The target is the anti-sigma factor antagonist from Brumimicrobium.

Target sequence: MSFSTQLEIQSSICILFFSGTILTKEKVDETLAIVDHELENGQKKFIIDLKELKQINSSGLNLILRIFTHIRNKGGELFLINANKTVSELFKISKLNTVFNISADKQAAINQLNAPEA

Starting nanobody, numbered sequentially along the chain: DVQLVESGGGLVHPGGSLRLSCAASGRTSSIFAVGWFRQAPGKDREFVAAIWWNIGLGYYADSVQGRFTISRDNDKNSVYLQMNSLKPEDTAVYYCAAEVRPGDLDDLDEYDYWGRGTQVTVSS

Folding the sequences together gives this model.
């Protein structure tokens, strides 16, 4: 089952839907190109939806980390949603939960992304 | 600060194996990941493999996938790179590096601390 990313934009929030389990260089490059294109257009608010990922391997973790790095370097903000318990525990023990903003669902992430900063 | 000392390099024939070690000391609780990079004569330093410190999960460059294995000893602050099926193009100085802030594992600019390197030569 090939890895794929689909983009949806809602009210200036870019939502990336991850599916599949196998990463190729072409798919990594495609996903990063989607993110970089939206960053070039001035988008600052991103969500990755992990609903269709039951497990995440090292390639998937590093892709999320690369996306985070690209967004951070442009002053943007990233939320992860719909991680199952297994993926959520992996984020916790790796300490990525201290770096990633993780929300229970899409609406909670949207509310937090749209909240005024102090 | 984190200090890193590589060992285990040497001369080996094509098809052979070597095991590199990276001993970490200092503020090792701050380590997020440890990576191996290599630099062949006349080439840029390139990513080889990395390991998430707390979970022990390895991540590999395509050119070494299936031949190299990165691991960490839970009781020691040491990281190992088992290199099998070595080829002449694996000849390089191998550097251990530590990342203390989470970032892209294959981006050398995300690594804060570096060892001095160990030479690996694969030759007939």
């Amino acid at each position: 089952m090939s890895f794929s990313t689909q983009l949806e934009i809602q009210s200036s929030i870019c939502i990336l839907f991850f599916s599949g389990t196998i990463l190729t260089k072409e798919k990594v490059d495609e996903t990063l190109a989607i993110v970089d294109h939206e960053l070039e257009n001035g988008q600052k608010k991103f969500i990755i939806d992990l609903k269709e990922l039951k497990q995440i391997n090292s390639s998937g973790l590093n892709l999320i980390l690369r996306i985070f790095t690209h967004i951070r370097n442009k002053g943007g903000e990233l939320f992860l949603i719909n991680a199952n318990k297994t993926v959520s525990e992996l984020f916790k023990i790796s300490k990525l939960n201290t770096v990633f903003n993780i929300s229970a669902d899409k609406q909670a992430a949207i509310n937090q992304l749209n909240a005024p900063e102090a | 600060d984190v200090q890193l000392v590589e060992s285990g390099g040497g001369l080996v024939h094509p098809g052979g194996s070597l095991r590199l070690s990276c001993a970490a000391s200092g503020r090792t609780s701050s380590i997020f990941a440890v990576g191996w990079f290599r630099q062949a004569p006349g080439k840029d330093r390139e990513f080889v493999a990395a390991i998430w410190w707390n979970i022990g999960l390895g991540y590999y460059a395509d050119s070494v996938q299936g031949r190299f294995t990165i691991s960490r000893d839970n009781d020691k602050n040491s990281v190992y790179l088992q290199m099998n099926s070595l080829k002449p193009e694996d000849t390089a100085v191998y550097y251990c590096a530590a990342e203390v802030r989470p970032g892209d594992l294959d981006d050398l600019d995300e690594y804060d601390y570096w060892g001095r390197g160990t030479q690996v030569t694969v030759s007939s």

All structures and effects described here come from computational prediction, not from measurement.

Due to Ile55Gln, the predicted interaction is undermined. The binder's Ile55, in CDR2, rests against Leu90, Ile93 and Ser94 of the target, whereas the glutamine variant cannot be placed reliably. A polar amide is probably a poor match for this largely hydrophobic patch, and the starting design remains the current lead.

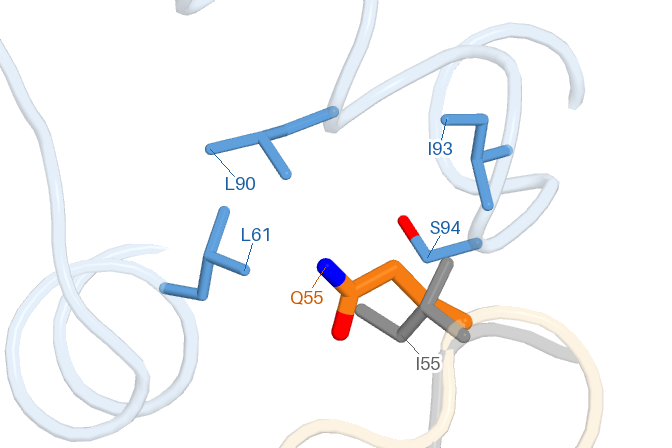
Ile55Gln is shown beside Leu61, Leu90, Ile93 and Ser94, with the old side chain gray, the new one orange and target residues blue. Each close-up shows one of several predicted models, with close polar atoms joined by dashes; the text follows the consensus of the predictions, so the two can differ.

Together, Gly56Ser and Asp106Asn render the binder stickier toward the target in the model. Position 56, in CDR2, makes no lasting contact with either residue. In CDR3, Asp106 only grazes the target's Asn62 and Arg66, but Asn106 forms a hydrogen bond to Asn62. An amide can donate as well as accept hydrogen bonds, which may explain the gain, although neither mutation is tested alone. Both are carried forward.

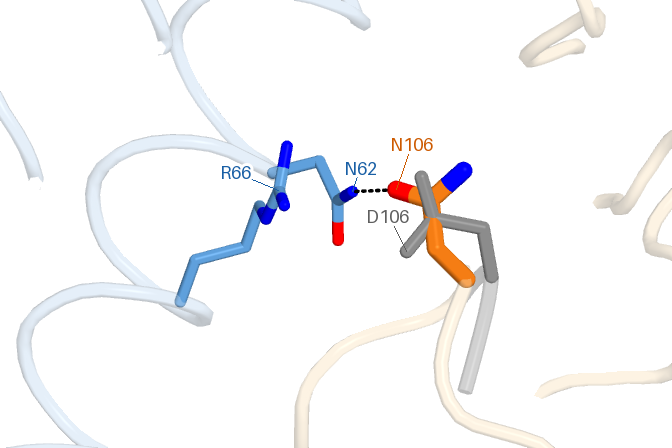
Asp106Asn is shown with target residues Asn62 and Arg66.

With Gly103Met and Asp104His in CDR3, the binder's predicted hold is much looser. Gly103 lies lightly against the target's Asn62, Leu65 and Thr69. Asp104 forms a salt bridge with Arg66, a hydrogen bond to Asn62 and a backbone hydrogen bond to Thr69. The variant has no dependable binding arrangement, perhaps because it gives up the negative charge while adding bulk next door. It is discarded.

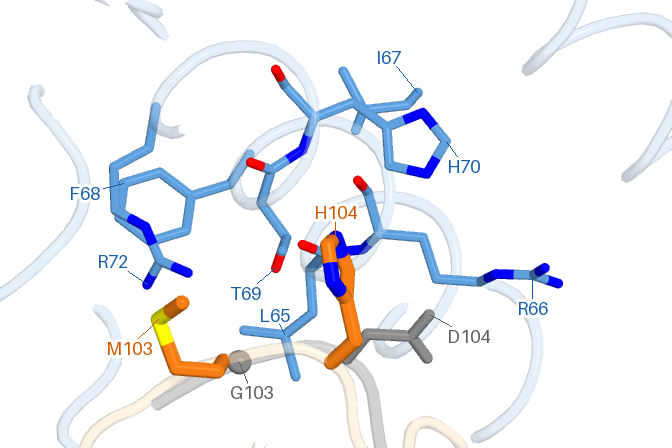
Gly103Met and Asp104His are overlaid on the earlier pose, near target residues Leu65, Arg66, Thr69 and Arg72.

The modelled interaction between the target and the Gly103Met/Asp104Ser variant suffers greatly. Again no reliable complex emerges. Serine is small, so the bulk of histidine is unlikely to be the whole explanation for the previous result. Both variants add methionine and lose the charge that pairs with the target's Arg66, and either change could be responsible. The current lead stands.

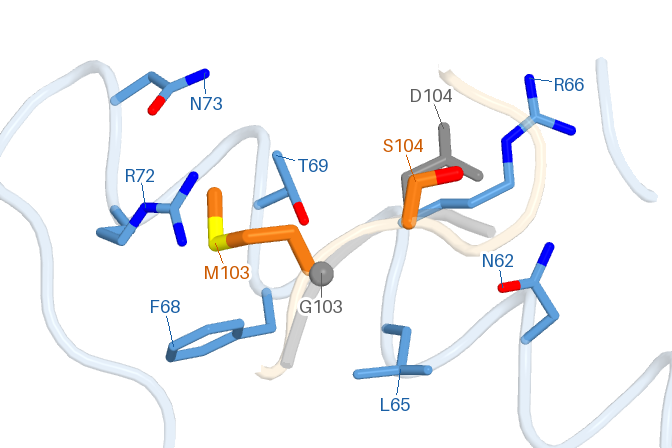
Gly103Met and Asp104Ser are overlaid on the earlier pose, near target residues Asn62, Leu65, Arg66 and Thr69.

The binder bearing Asn54Gln, Tyr59Gly and Glu110Arg is predicted to fall far short of the current lead. In CDR2, Asn54 brushes the target's Ile93 and Lys95, while Tyr59 lies against Ser58, Ser59 and Asn62 and hydrogen-bonds to the last. In CDR3, Glu110 touches the target's Thr69 and pairs with Arg72. The variant's position is uncertain. Removing the ring and setting a positive charge opposite Arg72 are both plausible causes, and none of these mutations is kept.

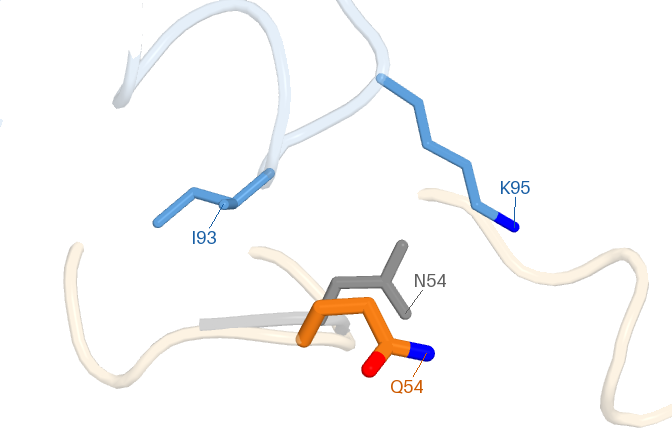
Asn54Gln is overlaid on the earlier pose, beside target residues Ile93 and Lys95.

With Pro102Val, predicted binding goes down sharply. Pro102, in CDR3, sits against the target's Val99, but the valine variant finds no well-defined fit. Since both side chains are small and nonpolar, the likelier loss is proline's restraint on the shape of the loop. Proline stays.

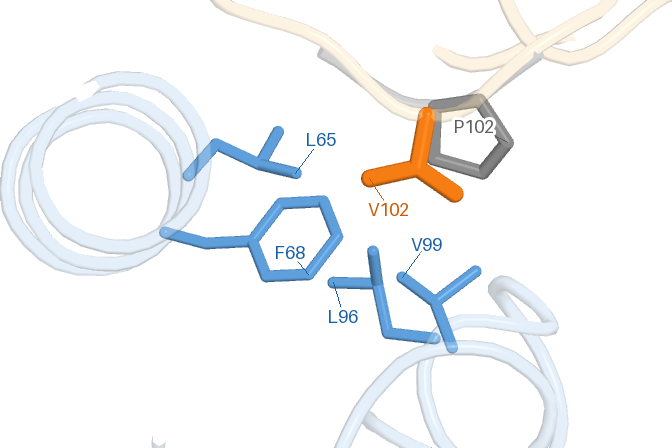
Pro102Val is overlaid on the earlier pose, among target residues Leu65, Phe68, Leu96 and Val99.

Due to Trp52Phe, the computed interaction is reinforced. Trp52, in CDR2, contacts the target's Leu61, Asn62 and Leu65, and phenylalanine keeps only the leucines. Nearby, the binder's Asp104 loses its hydrogen bond to Asn62 but settles against Thr69, and its Leu105 meets Leu65. The smaller ring may preserve the hydrophobic contact while letting CDR3 seat better. This variant becomes the current lead.

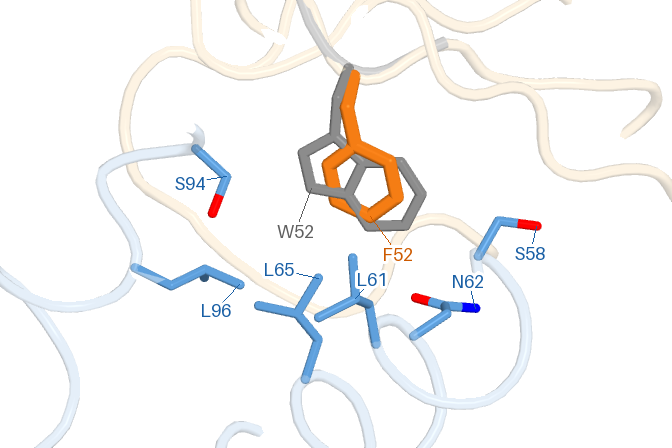
Trp52Phe is shown with target residues Ser58, Leu61, Asn62 and Leu65.

Ile55Pro renders the binder far less sticky toward the target in the prediction. Isoleucine covers the target's Leu90, Ile93 and Ser94, while the proline variant cannot be positioned with confidence. Proline is also nonpolar, but it restricts the backbone in a way that the loop, with its present sequence, may not accommodate. The mutation is set aside.

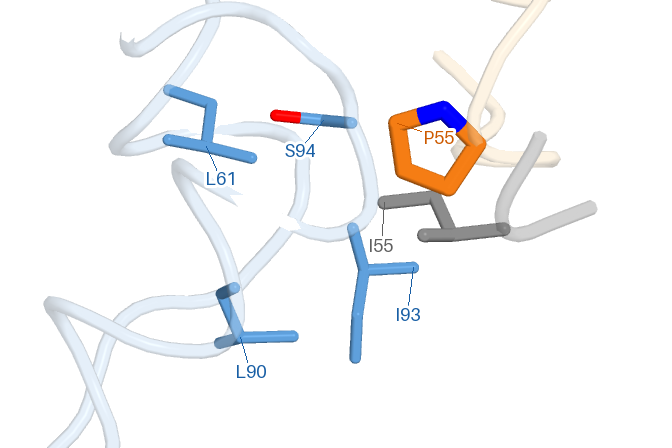
Ile55Pro is shown with target residues Leu61, Leu90, Ile93 and Ser94.

When Asp104Asn and Leu105Tyr are combined, the expected hold on the target is much looser. In the current lead, Asp104 engages the target's Arg66 and Thr69, and Leu105 touches Asn62 and Leu65, with a backbone hydrogen bond to Asn62. No trustworthy arrangement is found for the variant. Asparagine keeps the shape of aspartate without its charge, again pointing to the salt bridge, but crowding by tyrosine could also be responsible. Neither is retained.

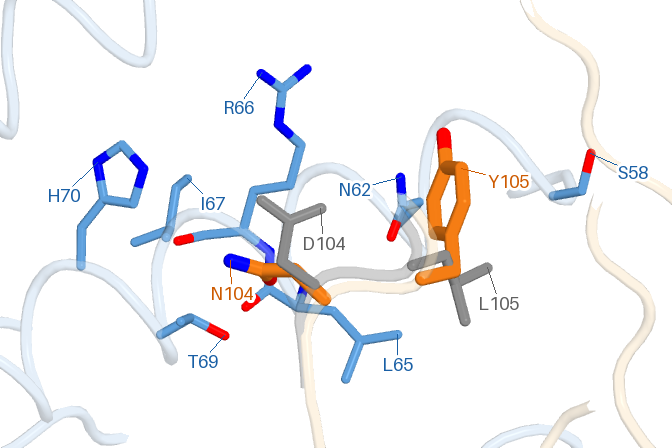
Asp104Asn and Leu105Tyr are overlaid on the earlier pose, near target residues Asn62, Leu65, Arg66 and Thr69.

The predicted interaction between the target and the Asn54Asp/Ile55Pro/Glu99Gln variant benefits. Asn54 touches the target's Ile93 and hydrogen-bonds to its backbone, whereas Asp54 merely skims Ile93 and Ser94. Pro55 covers the same patch as isoleucine, and position 99, in CDR3, has no persistent contact before or after. The binder's Ser29, Leu57 and Leu105 lose contacts with the target's Lys95, Ser58 and Leu65, respectively, so the contacts do not explain the gain. Because proline fares badly alone, one or both companion mutations presumably make it acceptable. All three enter the current lead.

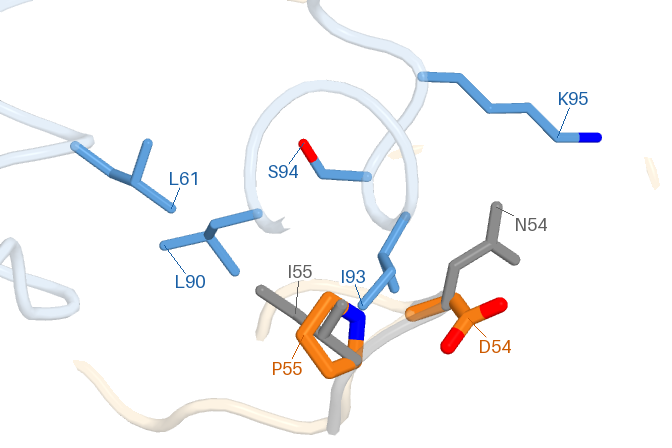
Asn54Asp and Ile55Pro are shown with target residues Leu90, Ile93, Ser94 and Lys95.

The binder bearing Phe32Ile and Glu110Ser underperforms the current lead by a wide margin in the model. Phe32, in CDR1, lies against the target's Leu65 and Leu96, but isoleucine touches Lys95 instead. Ser110 gives up glutamate's contact with the target's Thr69, and the binder's Asp104 leaves Thr69 too. Both shorter side chains may simply fail to reach their former partners. The pair is dropped.

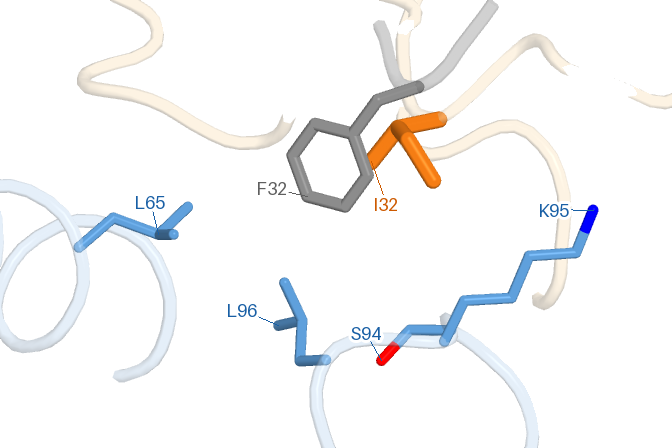
Phe32Ile is shown with target residues Leu65, Ser94, Lys95 and Leu96.

With Pro55Phe, computed binding goes down. The new ring meets the same target residues, Leu90, Ile93 and Ser94. The binder's Asp54 gains a salt bridge with Lys95 and its Leu57 returns to Ser58, but Phe52 separates from Ser58 and Pro102 from Leu96. The bulkier residue may shift the binder at a cost that the new contacts do not repay. Pro55 is retained.

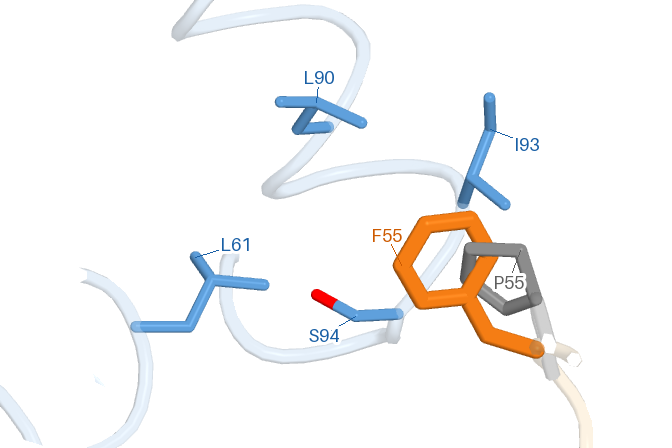
Pro55Phe is shown with target residues Leu61, Leu90, Ile93 and Ser94.

Due to Phe52Trp, Asp54Asn and Asn106Glu, the modelled interaction is severely undermined. Trp52 adds contact with the target's Asn62, and Asn54 rests on Ile93, but Glu106 loses the hydrogen bond to Asn62. The binder's Asp104 regains its own bond to Asn62 and Leu57 touches Ser58, while Asp104 and Glu110 both leave Thr69. Each mutation undoes part of an earlier gain, so the loss cannot be assigned to any one. The current lead is unchanged.

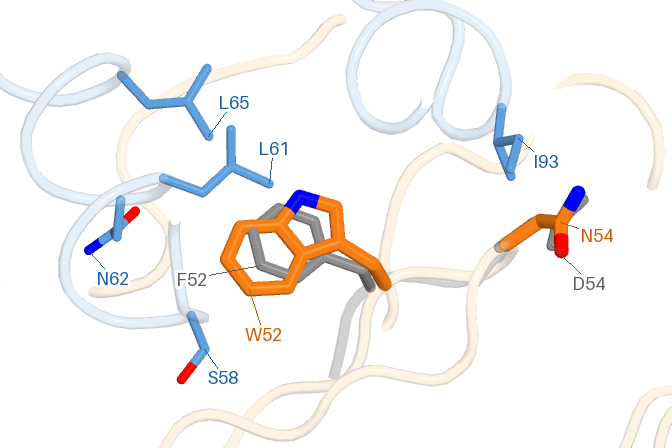
Phe52Trp and Asp54Asn are shown with target residues Ser58, Leu61, Asn62, Leu65 and Ile93.

Phe32Tyr is predicted to render the binder much less sticky toward the target. The binder's ring leaves the target's Leu65 and Leu96, and the tyrosine hydrogen-bonds to Asn62 instead. The added hydroxyl probably suits the leucine surface poorly, and the new bond does not appear to compensate. Phenylalanine is kept.

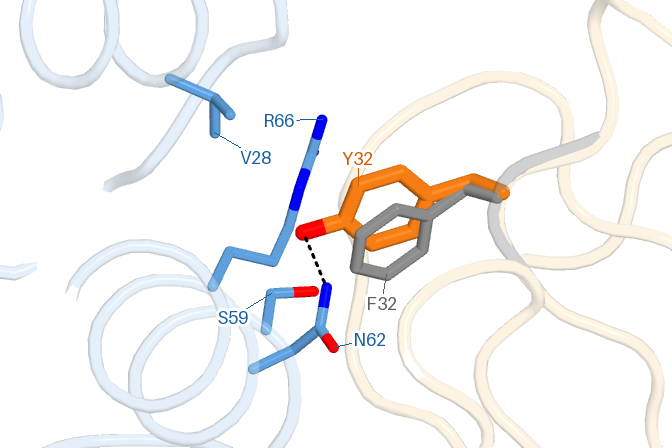
Phe32Tyr is shown with the old binder overlaid on the new pose, near target residues Val28, Ser59, Asn62 and Arg66.

After Phe52Ile and Leu105Gln, the binder's computed hold is looser. Phe52 spans the target's Ser58, Leu61 and Leu65, whereas isoleucine reaches only Leu61. Gln105 still hydrogen-bonds to the target's Asn62, and it touches Leu65. Reduced coverage at position 52 is a reasonable explanation, although the glutamine may contribute. The variant is not adopted.

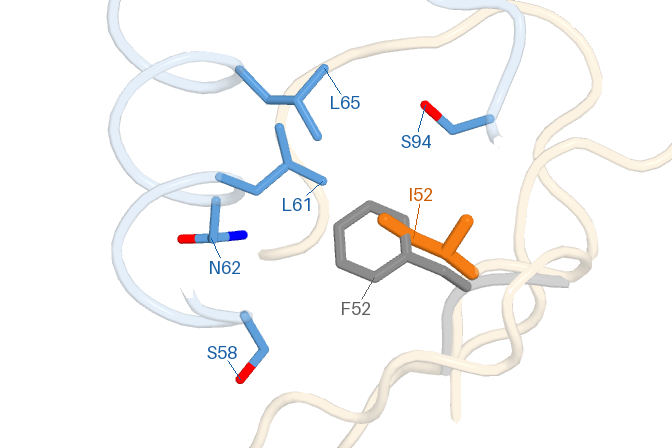
Phe52Ile is shown with target residues Ser58, Leu61, Asn62 and Leu65.

The best design overall carries Trp52Phe, Asn54Asp, Ile55Pro, Gly56Ser, Glu99Gln and Asp106Asn. Its interface is modelled with confidence, and it is predicted to bind far better than the starting nanobody.

Final sequence: DVQLVESGGGLVHPGGSLRLSCAASGRTSSIFAVGWFRQAPGKDREFVAAIFWDPSLGYYADSVQGRFTISRDNDKNSVYLQMNSLKPEDTAVYYCAAQVRPGDLNDLDEYDYWGRGTQVTVSS

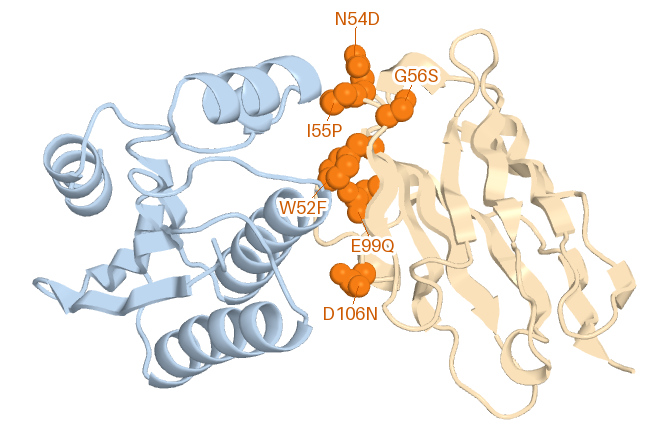
The final complex is shown with the target pale blue, the binder pale orange and the side chains that differ from the start as orange spheres.

On this helical face of the target, the predictions favor nonpolar side chains of well-matched size. The binder's Phe32 covers Leu65 and Leu96, its Phe52 covers Ser58, Leu61 and Leu65, and its Pro102 meets Leu96 and Val99. Position 55, facing Leu90, Ile93 and Ser94, suits isoleucine, or proline when accompanied by Asp54 and Gln99.

The predictions also favor keeping the polar partners. The target's Asn62 hydrogen-bonds with the binder's Tyr59, Asn106 and Leu105 backbone, and its Ser58 with the backbone of the binder's Gly58. The acidic Asp104 pairs with the target's Arg66 and joins Glu110 against Thr69, although these preferences rest on combined mutations.

By the same predictions, the changes to avoid are tyrosine at binder position 32, a return to tryptophan at 52, glutamine, phenylalanine or an unaccompanied proline at 55, and valine at 102. Combinations that remove Phe32, Phe52, Tyr59, Asp104 or Glu110 are also disfavored.